Researcher: The target is an archaeal ArnR1-like winged helix-turn-helix domain-containing protein: METRRSKLEIYLEVLKIVKGGTDKPTRIMYQANISWQPLMKILSSMVSQELIEEIDMTSGGRRRDKRTSRIYVITMKGEQVIRYFKGVKDFELKDVNIPL

The starting nanobody is: EVQLVESGGGLVQAGDSLRLSCTASGRTFGIVPFAWFRQAPGKEREFVSVIVLYVDKTDYADSVRGRFSISADSAKNTVYLQMNSLKPEDTAVYYCAVKAPSSTVRVRIESDYDHWGQGTQVTVSS

Predicted complex (target, then binder):
Amino acid sequence: METRRSKLEIYLEVLKIVKGGTDKPTRIMYQANISWQPLMKILSSMVSQELIEEIDMTSGGRRRDKRTSRIYVITMKGEQVIRYFKGVKDFELKDVNIPL
Amino acid sequence: EVQLVESGGGLVQAGDSLRLSCTASGRTFGIVPFAWFRQAPGKEREFVSVIVLYVDKTDYADSVRGRFSISADSAKNTVYLQMNSLKPEDTAVYYCAVKAPSSTVRVRIESDYDHWGQGTQVTVSS
């Protein structure tokens, strides 16, 4: 029985959270209910695939914690991925390559 | 390829206001941070302001904070820089810059931006 989310379900949930405007990784972590290391791997994957953008908002002056100065923002490609998987829920799907 | 066009520069007196515009055209897919930089005669190009479109977050160089305001009209792919209480030291060529989504962008770092407009001259006389 399903007692936990699949890797794909978690991946898409994180992407939807970012689409919704939650940009701080600590807030994304709490909303997605996953730990830090898995989250950072997911976010890194999404950045490399251009689904989200990583932006360093560091203002200068003191080097405040770099992790709190980075935010993540959805791209048009990320929105298209969300729409693609929403459409798949409406139809049975076989032999589809998920773009990387 | 993205094209950036700045406009709204001109000659004004100290204390005046100007509004600069930067319009992006061409391949604008995935552009998120829009930044303004400026270069005064004999100086290196310096950060002025940035807006991060989807989350409406902004930042400003200390020298302009409280006087300049950045905003965006996403429907027009246009970013504005409202410059109030202008000073002679604001005299510079103002450049709009963006980064294609492919890596982390440090918003204040000139070398992290890969598309630039040709610039618009702002001259503030005393």

Where do they meet?

Modeller: Mainly along the target's strands. The binder's CDR3 pairs backbone to backbone with target Glu54 and Asp56, while CDR1 and CDR2 cover hydrophobic target residues Ile55, Met57 and Val73. Numbering is sequential along each chain, not by an antibody scheme. All structures and outcomes here are computed predictions, not measurements.

Researcher: What do Phe29Tyr, Gly30Gln, Lys57Arg and Arg106Asn do for the binder?

Modeller: Predicted binding is stronger, and this variant becomes the template. Where glycine made little contact, Gln30 hydrogen-bonds to the target backbone at Ile74 and Met76. Arg57 keeps lysine's salt bridge to target Asp23 and adds packing, while Asn106 gains a hydrogen bond to target Asp56. Tyr29 loses contact with target Met76 and Lys77. No single change can take the credit.

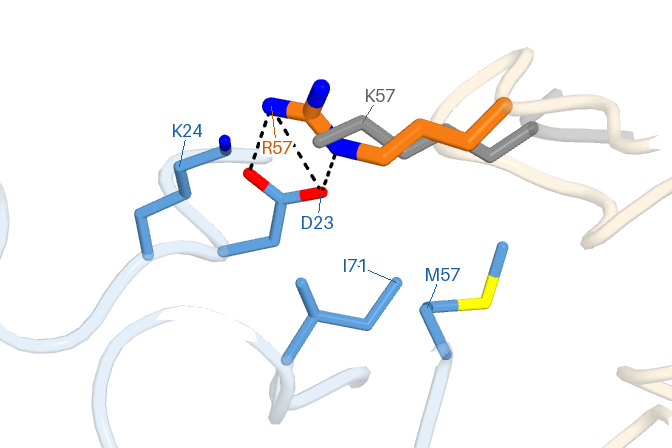
Lys57Arg, with the old side chain gray, the new one orange, and target Asp23, Lys24, Met57 and Ile71 blue. Dashes in these pictures mark polar contacts in a single prediction; a bond that most other predictions lack is treated as absent in the text.

Researcher: What about Gln30Tyr with Asn106Asp?

Modeller: The calculation disfavors them. Tyr30 gives up glutamine's hydrogen bonds and only grazes target Glu50 and Glu53. Asp106 replaces a hydrogen bond to target Asp56 with a nearby negative charge, probably repelling it.

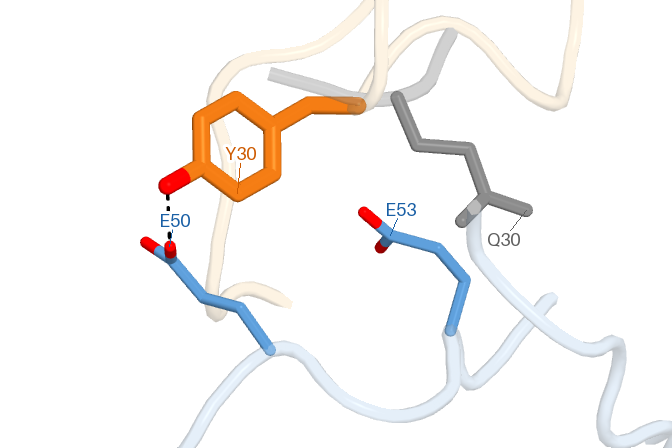
Gln30Tyr near target Glu50 and Glu53, with the old binder laid onto the new pose.

Researcher: And Val32Thr, Leu53Val, Val55Pro and Thr104Val?

Modeller: Predicted binding is much weaker. Thr32 loses valine's packing against target Glu53, Ile55 and Val73, and binder positions 54 and 55 also let go of that valine. Val104 lacks the hydroxyl that bonded to target Glu54. Uncovering the hydrophobic patch plausibly contributes.

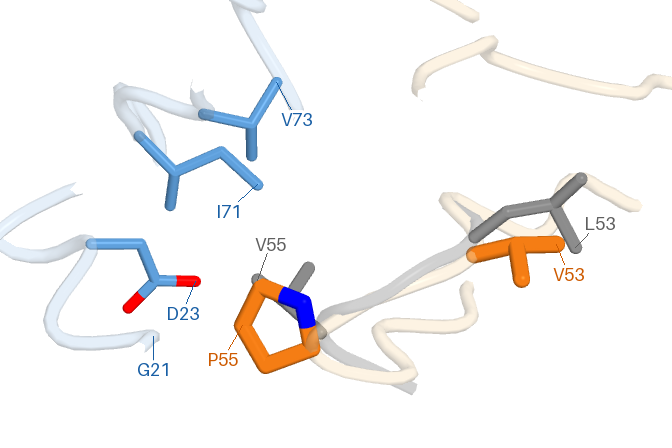
Val55Pro and Leu53Val beside target Gly21, Asp23, Ile71 and Val73.

Researcher: How do Gln30Leu, Val55Ile, Thr104Val and Asn106Lys fare?

Modeller: They are strongly disfavored. No reliable binding arrangement emerges, so the new contacts are unknown. The template's Gln30, Thr104 and Asn106 all make hydrogen bonds, which leucine and valine side chains cannot supply.

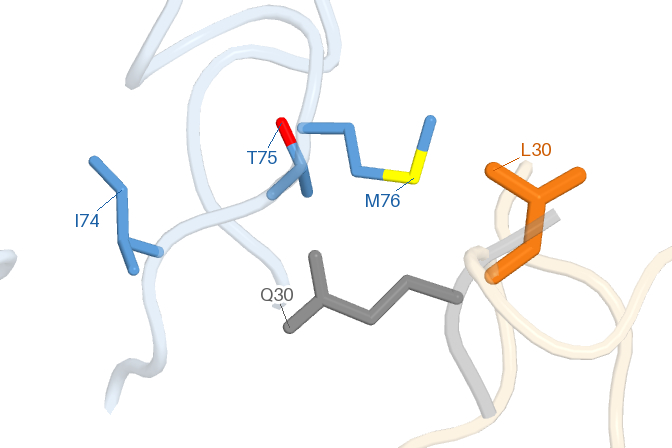
Gln30Leu, laid onto the template's pose, near target Ile74, Thr75 and Met76.

Researcher: What happens with Val32Arg and Arg108Tyr?

Modeller: The calculation favors this pair, making it the new template. Arg32 still packs against target Val73 and reaches the backbone of target Ile74, to which binder Gln30 loses its bond. Arg108 rested on target Ser59 alone; tyrosine's broad ring spans Met57 through Ser59 of that loop. Binder Tyr54 also gains a hydrogen bond to the backbone of target Lys19.

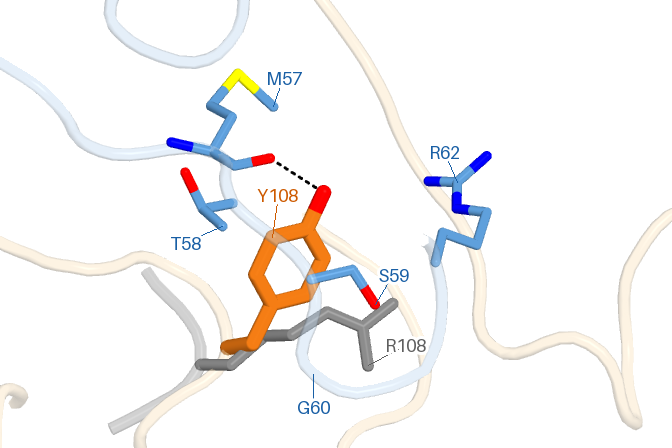
Arg108Tyr with target Met57, Thr58, Ser59 and Arg62.

Researcher: And Val55Thr, Thr104Ser, Val105Phe and Tyr108Thr?

Modeller: Binding is predicted to be far weaker. The binder shifts, Thr55 scarcely reaches target Asp23 and Val73, and Thr108 covers less of the loop than tyrosine. Ser104 keeps the bond to target Glu54 and Phe105 maintains strand pairing, so lost packing seems the likelier cause.

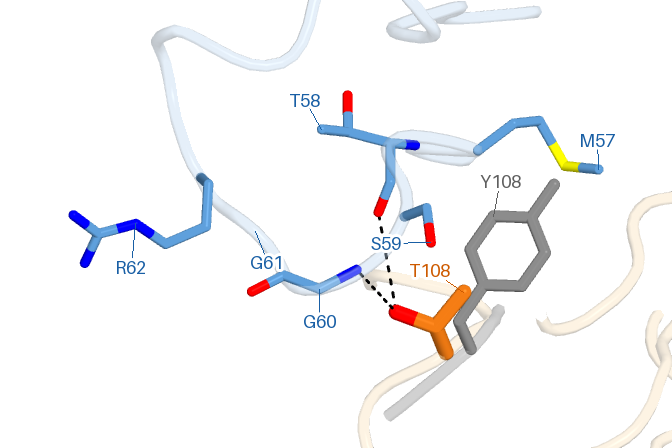
Tyr108Thr beside the target stretch from Met57 to Arg62.

Researcher: What about Tyr29Ile with Asp59Asn?

Modeller: The calculation strongly disfavors it. Neither residue at binder position 29 makes a lasting contact. Neutral Asn59 trades a salt bridge with target Arg62 for a hydrogen bond to the backbone of target Met57. The pose moves and binder Thr104 loses its hydrogen bond, so charge may be only part of the explanation.

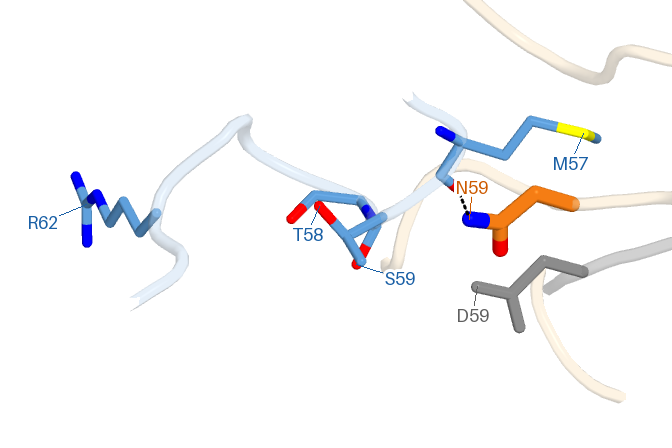
Asp59Asn with target Met57, Thr58, Ser59 and Arg62.

Researcher: How about Val52Met and Val107Phe?

Modeller: Predicted binding is much weaker, with no dependable pose. In the template, Val52 sits against target Ile55, Met57 and Ile71, and binder Val107 meets the same methionine. Larger side chains may not fit there.

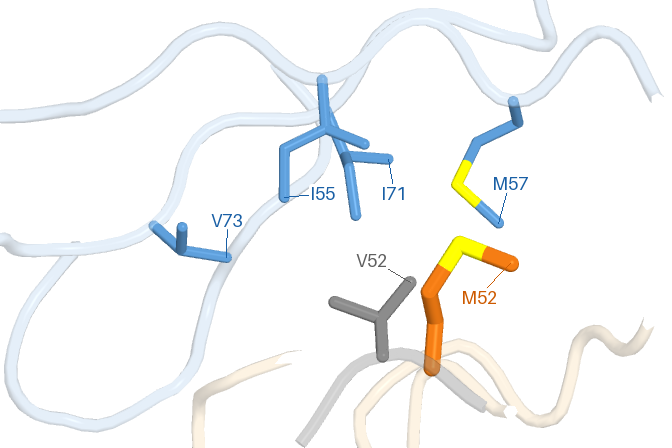
Val52Met among target Ile55, Met57, Ile71 and Val73.

Researcher: And Val52Gly with Asp59Leu?

Modeller: This is heavily disfavored too, and the binder cannot be placed with confidence. Glycine removes the side chain covering that hydrophobic cluster, and leucine cannot form a salt bridge with target Arg62. Either loss could matter.

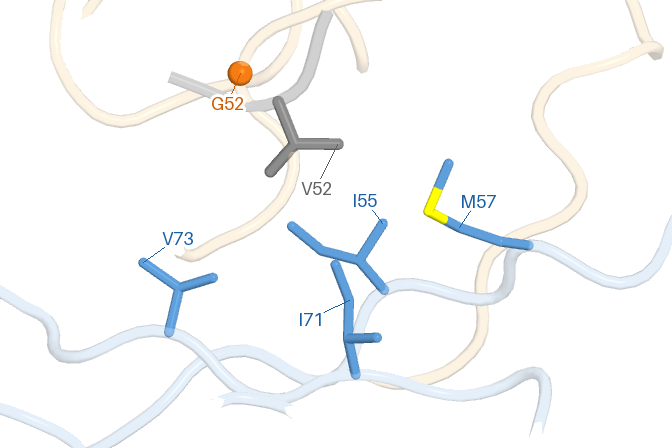
Val52Gly, laid onto the template's pose, among target Ile55, Met57, Ile71 and Val73.

Researcher: What do Pro33Tyr, Arg57His, Ser103Ala and Thr104Val give?

Modeller: Far weaker predicted binding, and an uncertain pose. Judging from the template, histidine probably sacrifices the salt bridge to target Asp23, valine removes the hydrogen bond to target Glu54, and tyrosine may crowd target Ile55, where proline fits.

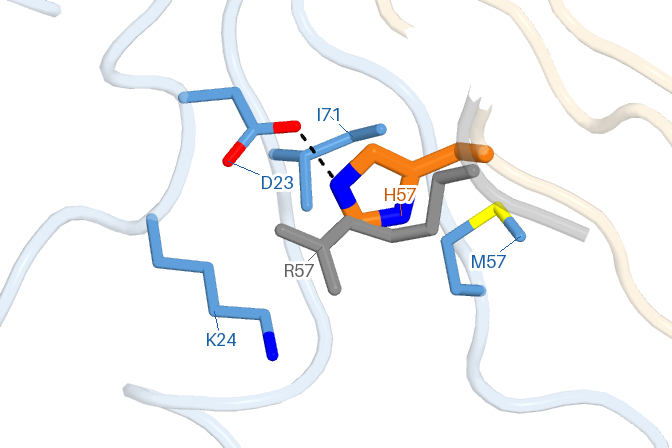
Arg57His beside target Asp23, Lys24, Met57 and Ile71.

Researcher: What about Ser103Gly and Val105Pro?

Modeller: Predicted binding is weaker. Ser103 had little contact to lose, and Pro105 keeps a backbone bond to target Asp56. However, the pose shifts, and binder Thr104 and Asn106 lose hydrogen bonds to target Glu54 and Asp56. Proline's rigid ring may distort its neighbours.

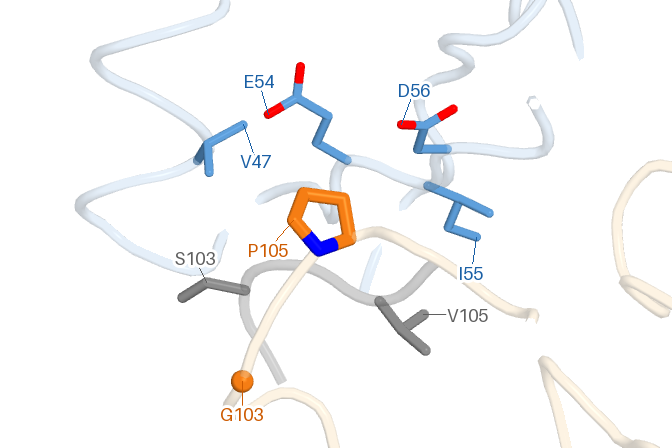
Val105Pro and Ser103Gly with target Val47, Glu54, Ile55 and Asp56.

Researcher: And Pro101Ala with Ser103Gly?

Modeller: This variant is favored by the calculation and becomes the template. Neither position touches the target much, before or after. Binder Ser102 gains a hydrogen bond to target Glu50 and binder Arg32 packs against target Glu53, though binder Asn106 loses its bond to target Asp56. A more flexible loop may settle better. Glycine's presence here also points to Val105Pro as the previous variant's problem.

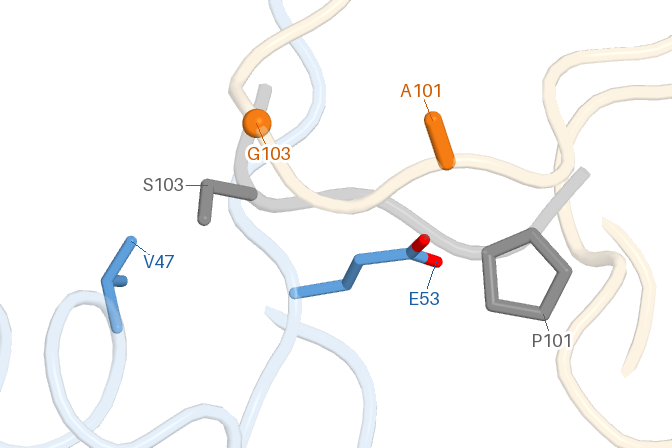
Ser103Gly and Pro101Ala near target Val47 and Glu53.

Researcher: How do Arg32Ser and Asn106Ser compare?

Modeller: They make predicted binding much weaker. Ser32 loses arginine's contacts with target Glu53, Val73 and Ile74. Ser106 only brushes target Asp56 and drops a hydrogen bond to the backbone of target Thr58. Both serines appear too short.

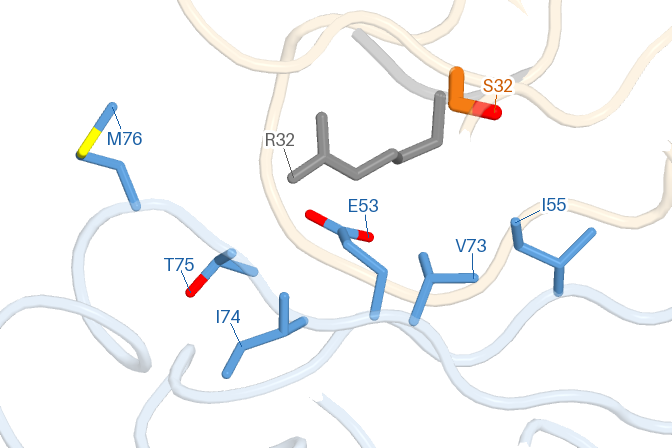
Arg32Ser with target Glu53, Ile55, Val73 and Ile74.

Researcher: What about Arg32Lys, Leu53Phe, Thr104Asp and Tyr108Val?

Modeller: The calculation disfavors them by a wide margin. Lys32 preserves most of arginine's contacts, and Phe53 makes no steady one. More suspect are Asp104, which puts a negative charge beside target Glu54, and Val108, which retains only target Ser59 among tyrosine's partners.

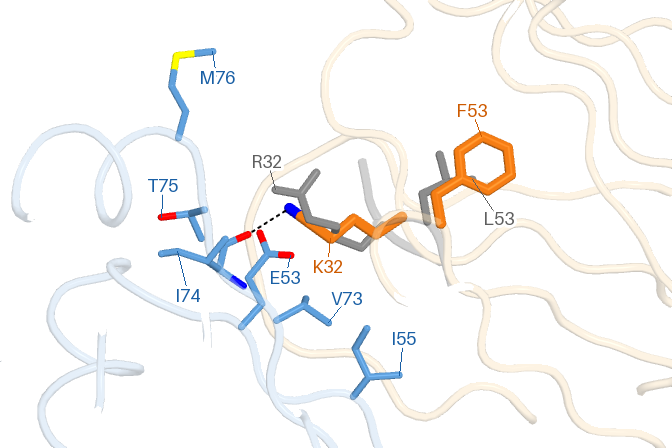
Arg32Lys and Leu53Phe with target Glu53, Ile55, Val73 and Ile74.

Researcher: And Leu53Pro with Tyr54Phe?

Modeller: Modelled binding is far weaker. Lacking the hydroxyl, Phe54 loses the bond to the backbone of target Lys19 and packs only on target Val73. Binder Arg32 leaves target Val73 and Ile74 for a salt bridge with target Glu53. Pro53 makes no stable contact but could reshape CDR2, so the hydroxyl's role is not isolated.

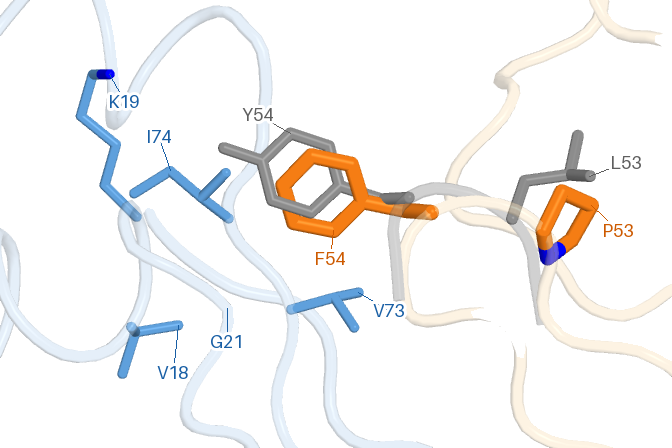
Tyr54Phe and Leu53Pro near target Val18, Lys19, Val73 and Ile74.

Researcher: What do Tyr29Trp, Arg32Gly, Asp59His and Tyr108Thr do?

Modeller: Predicted binding is weaker. Trp29 loses the template's contact with target Met76, Gly32 forfeits arginine's reach, and Thr108 packs less broadly. In the shifted pose, His59 hydrogen-bonds to target Ser59 and CDR3 gains backbone bonds to target Glu54, which may soften the loss.

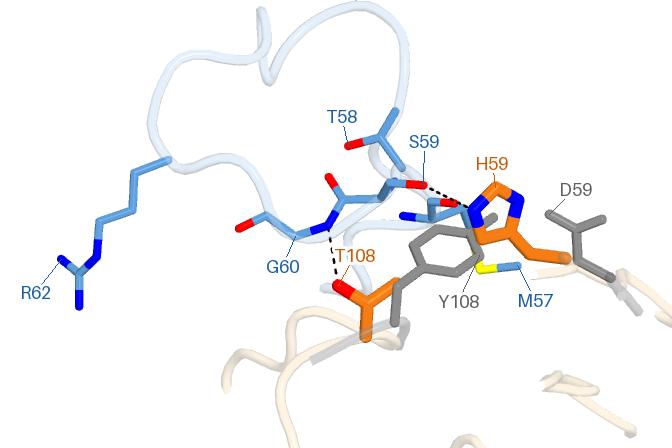
Tyr108Thr and Asp59His with target Met57, Ser59, Gly60 and Arg62.

Researcher: Which design comes out best overall?

Modeller: The one carrying Phe29Tyr, Gly30Gln, Val32Arg, Lys57Arg, Pro101Ala, Ser103Gly, Arg106Asn and Arg108Tyr. Its predicted binding is far stronger than the starting nanobody's, and its interface is modelled with confidence: EVQLVESGGGLVQAGDSLRLSCTASGRTYQIRPFAWFRQAPGKEREFVSVIVLYVDRTDYADSVRGRFSISADSAKNTVYLQMNSLKPEDTAVYYCAVKAASGTVNVYIESDYDHWGQGTQVTVSS

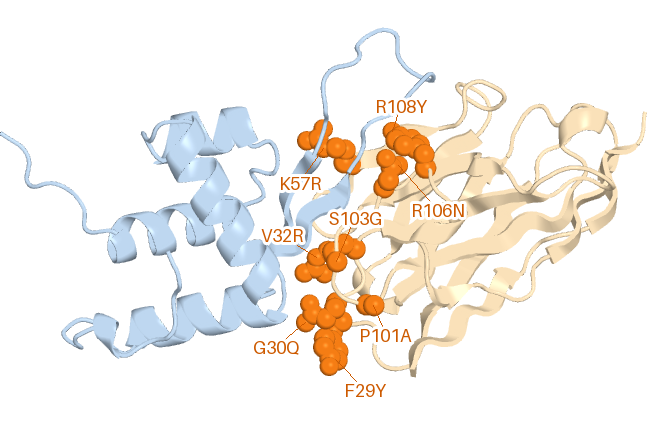
The whole final complex, with the target pale blue, the binder pale orange and the changed side chains as orange spheres.

Researcher: What does this target want from a binder?

Modeller: The predictions favor a covered hydrophobic patch ringed by hydrogen bonds, although changes come in groups, so individual preferences are inferences. Compact binder residues Pro33, Val52, Val55, Val105 and Val107 cover target Ile55, Met57, Ile71 and Val73, while the CDR3 backbone pairs with target Asp56.

Around that core, they favor side chains with reach: Arg32 and Tyr54 bonding to the target backbone, Arg57 pairing with target Asp23, and Tyr108 lying across the target's Met57 loop. Neutral hydrogen-bond donors, binder Ser102, Thr104 and Asn106, suit the acidic edge formed by target Glu50, Glu54 and Asp56, with small residues at binder positions 101 and 103.

They disfavor variants that put acidic residues at binder positions 104 or 106, valine at 104, or proline at 53, 55 or 105, and those that shorten Arg32 or Tyr108, or enlarge or remove the side chain of Val52.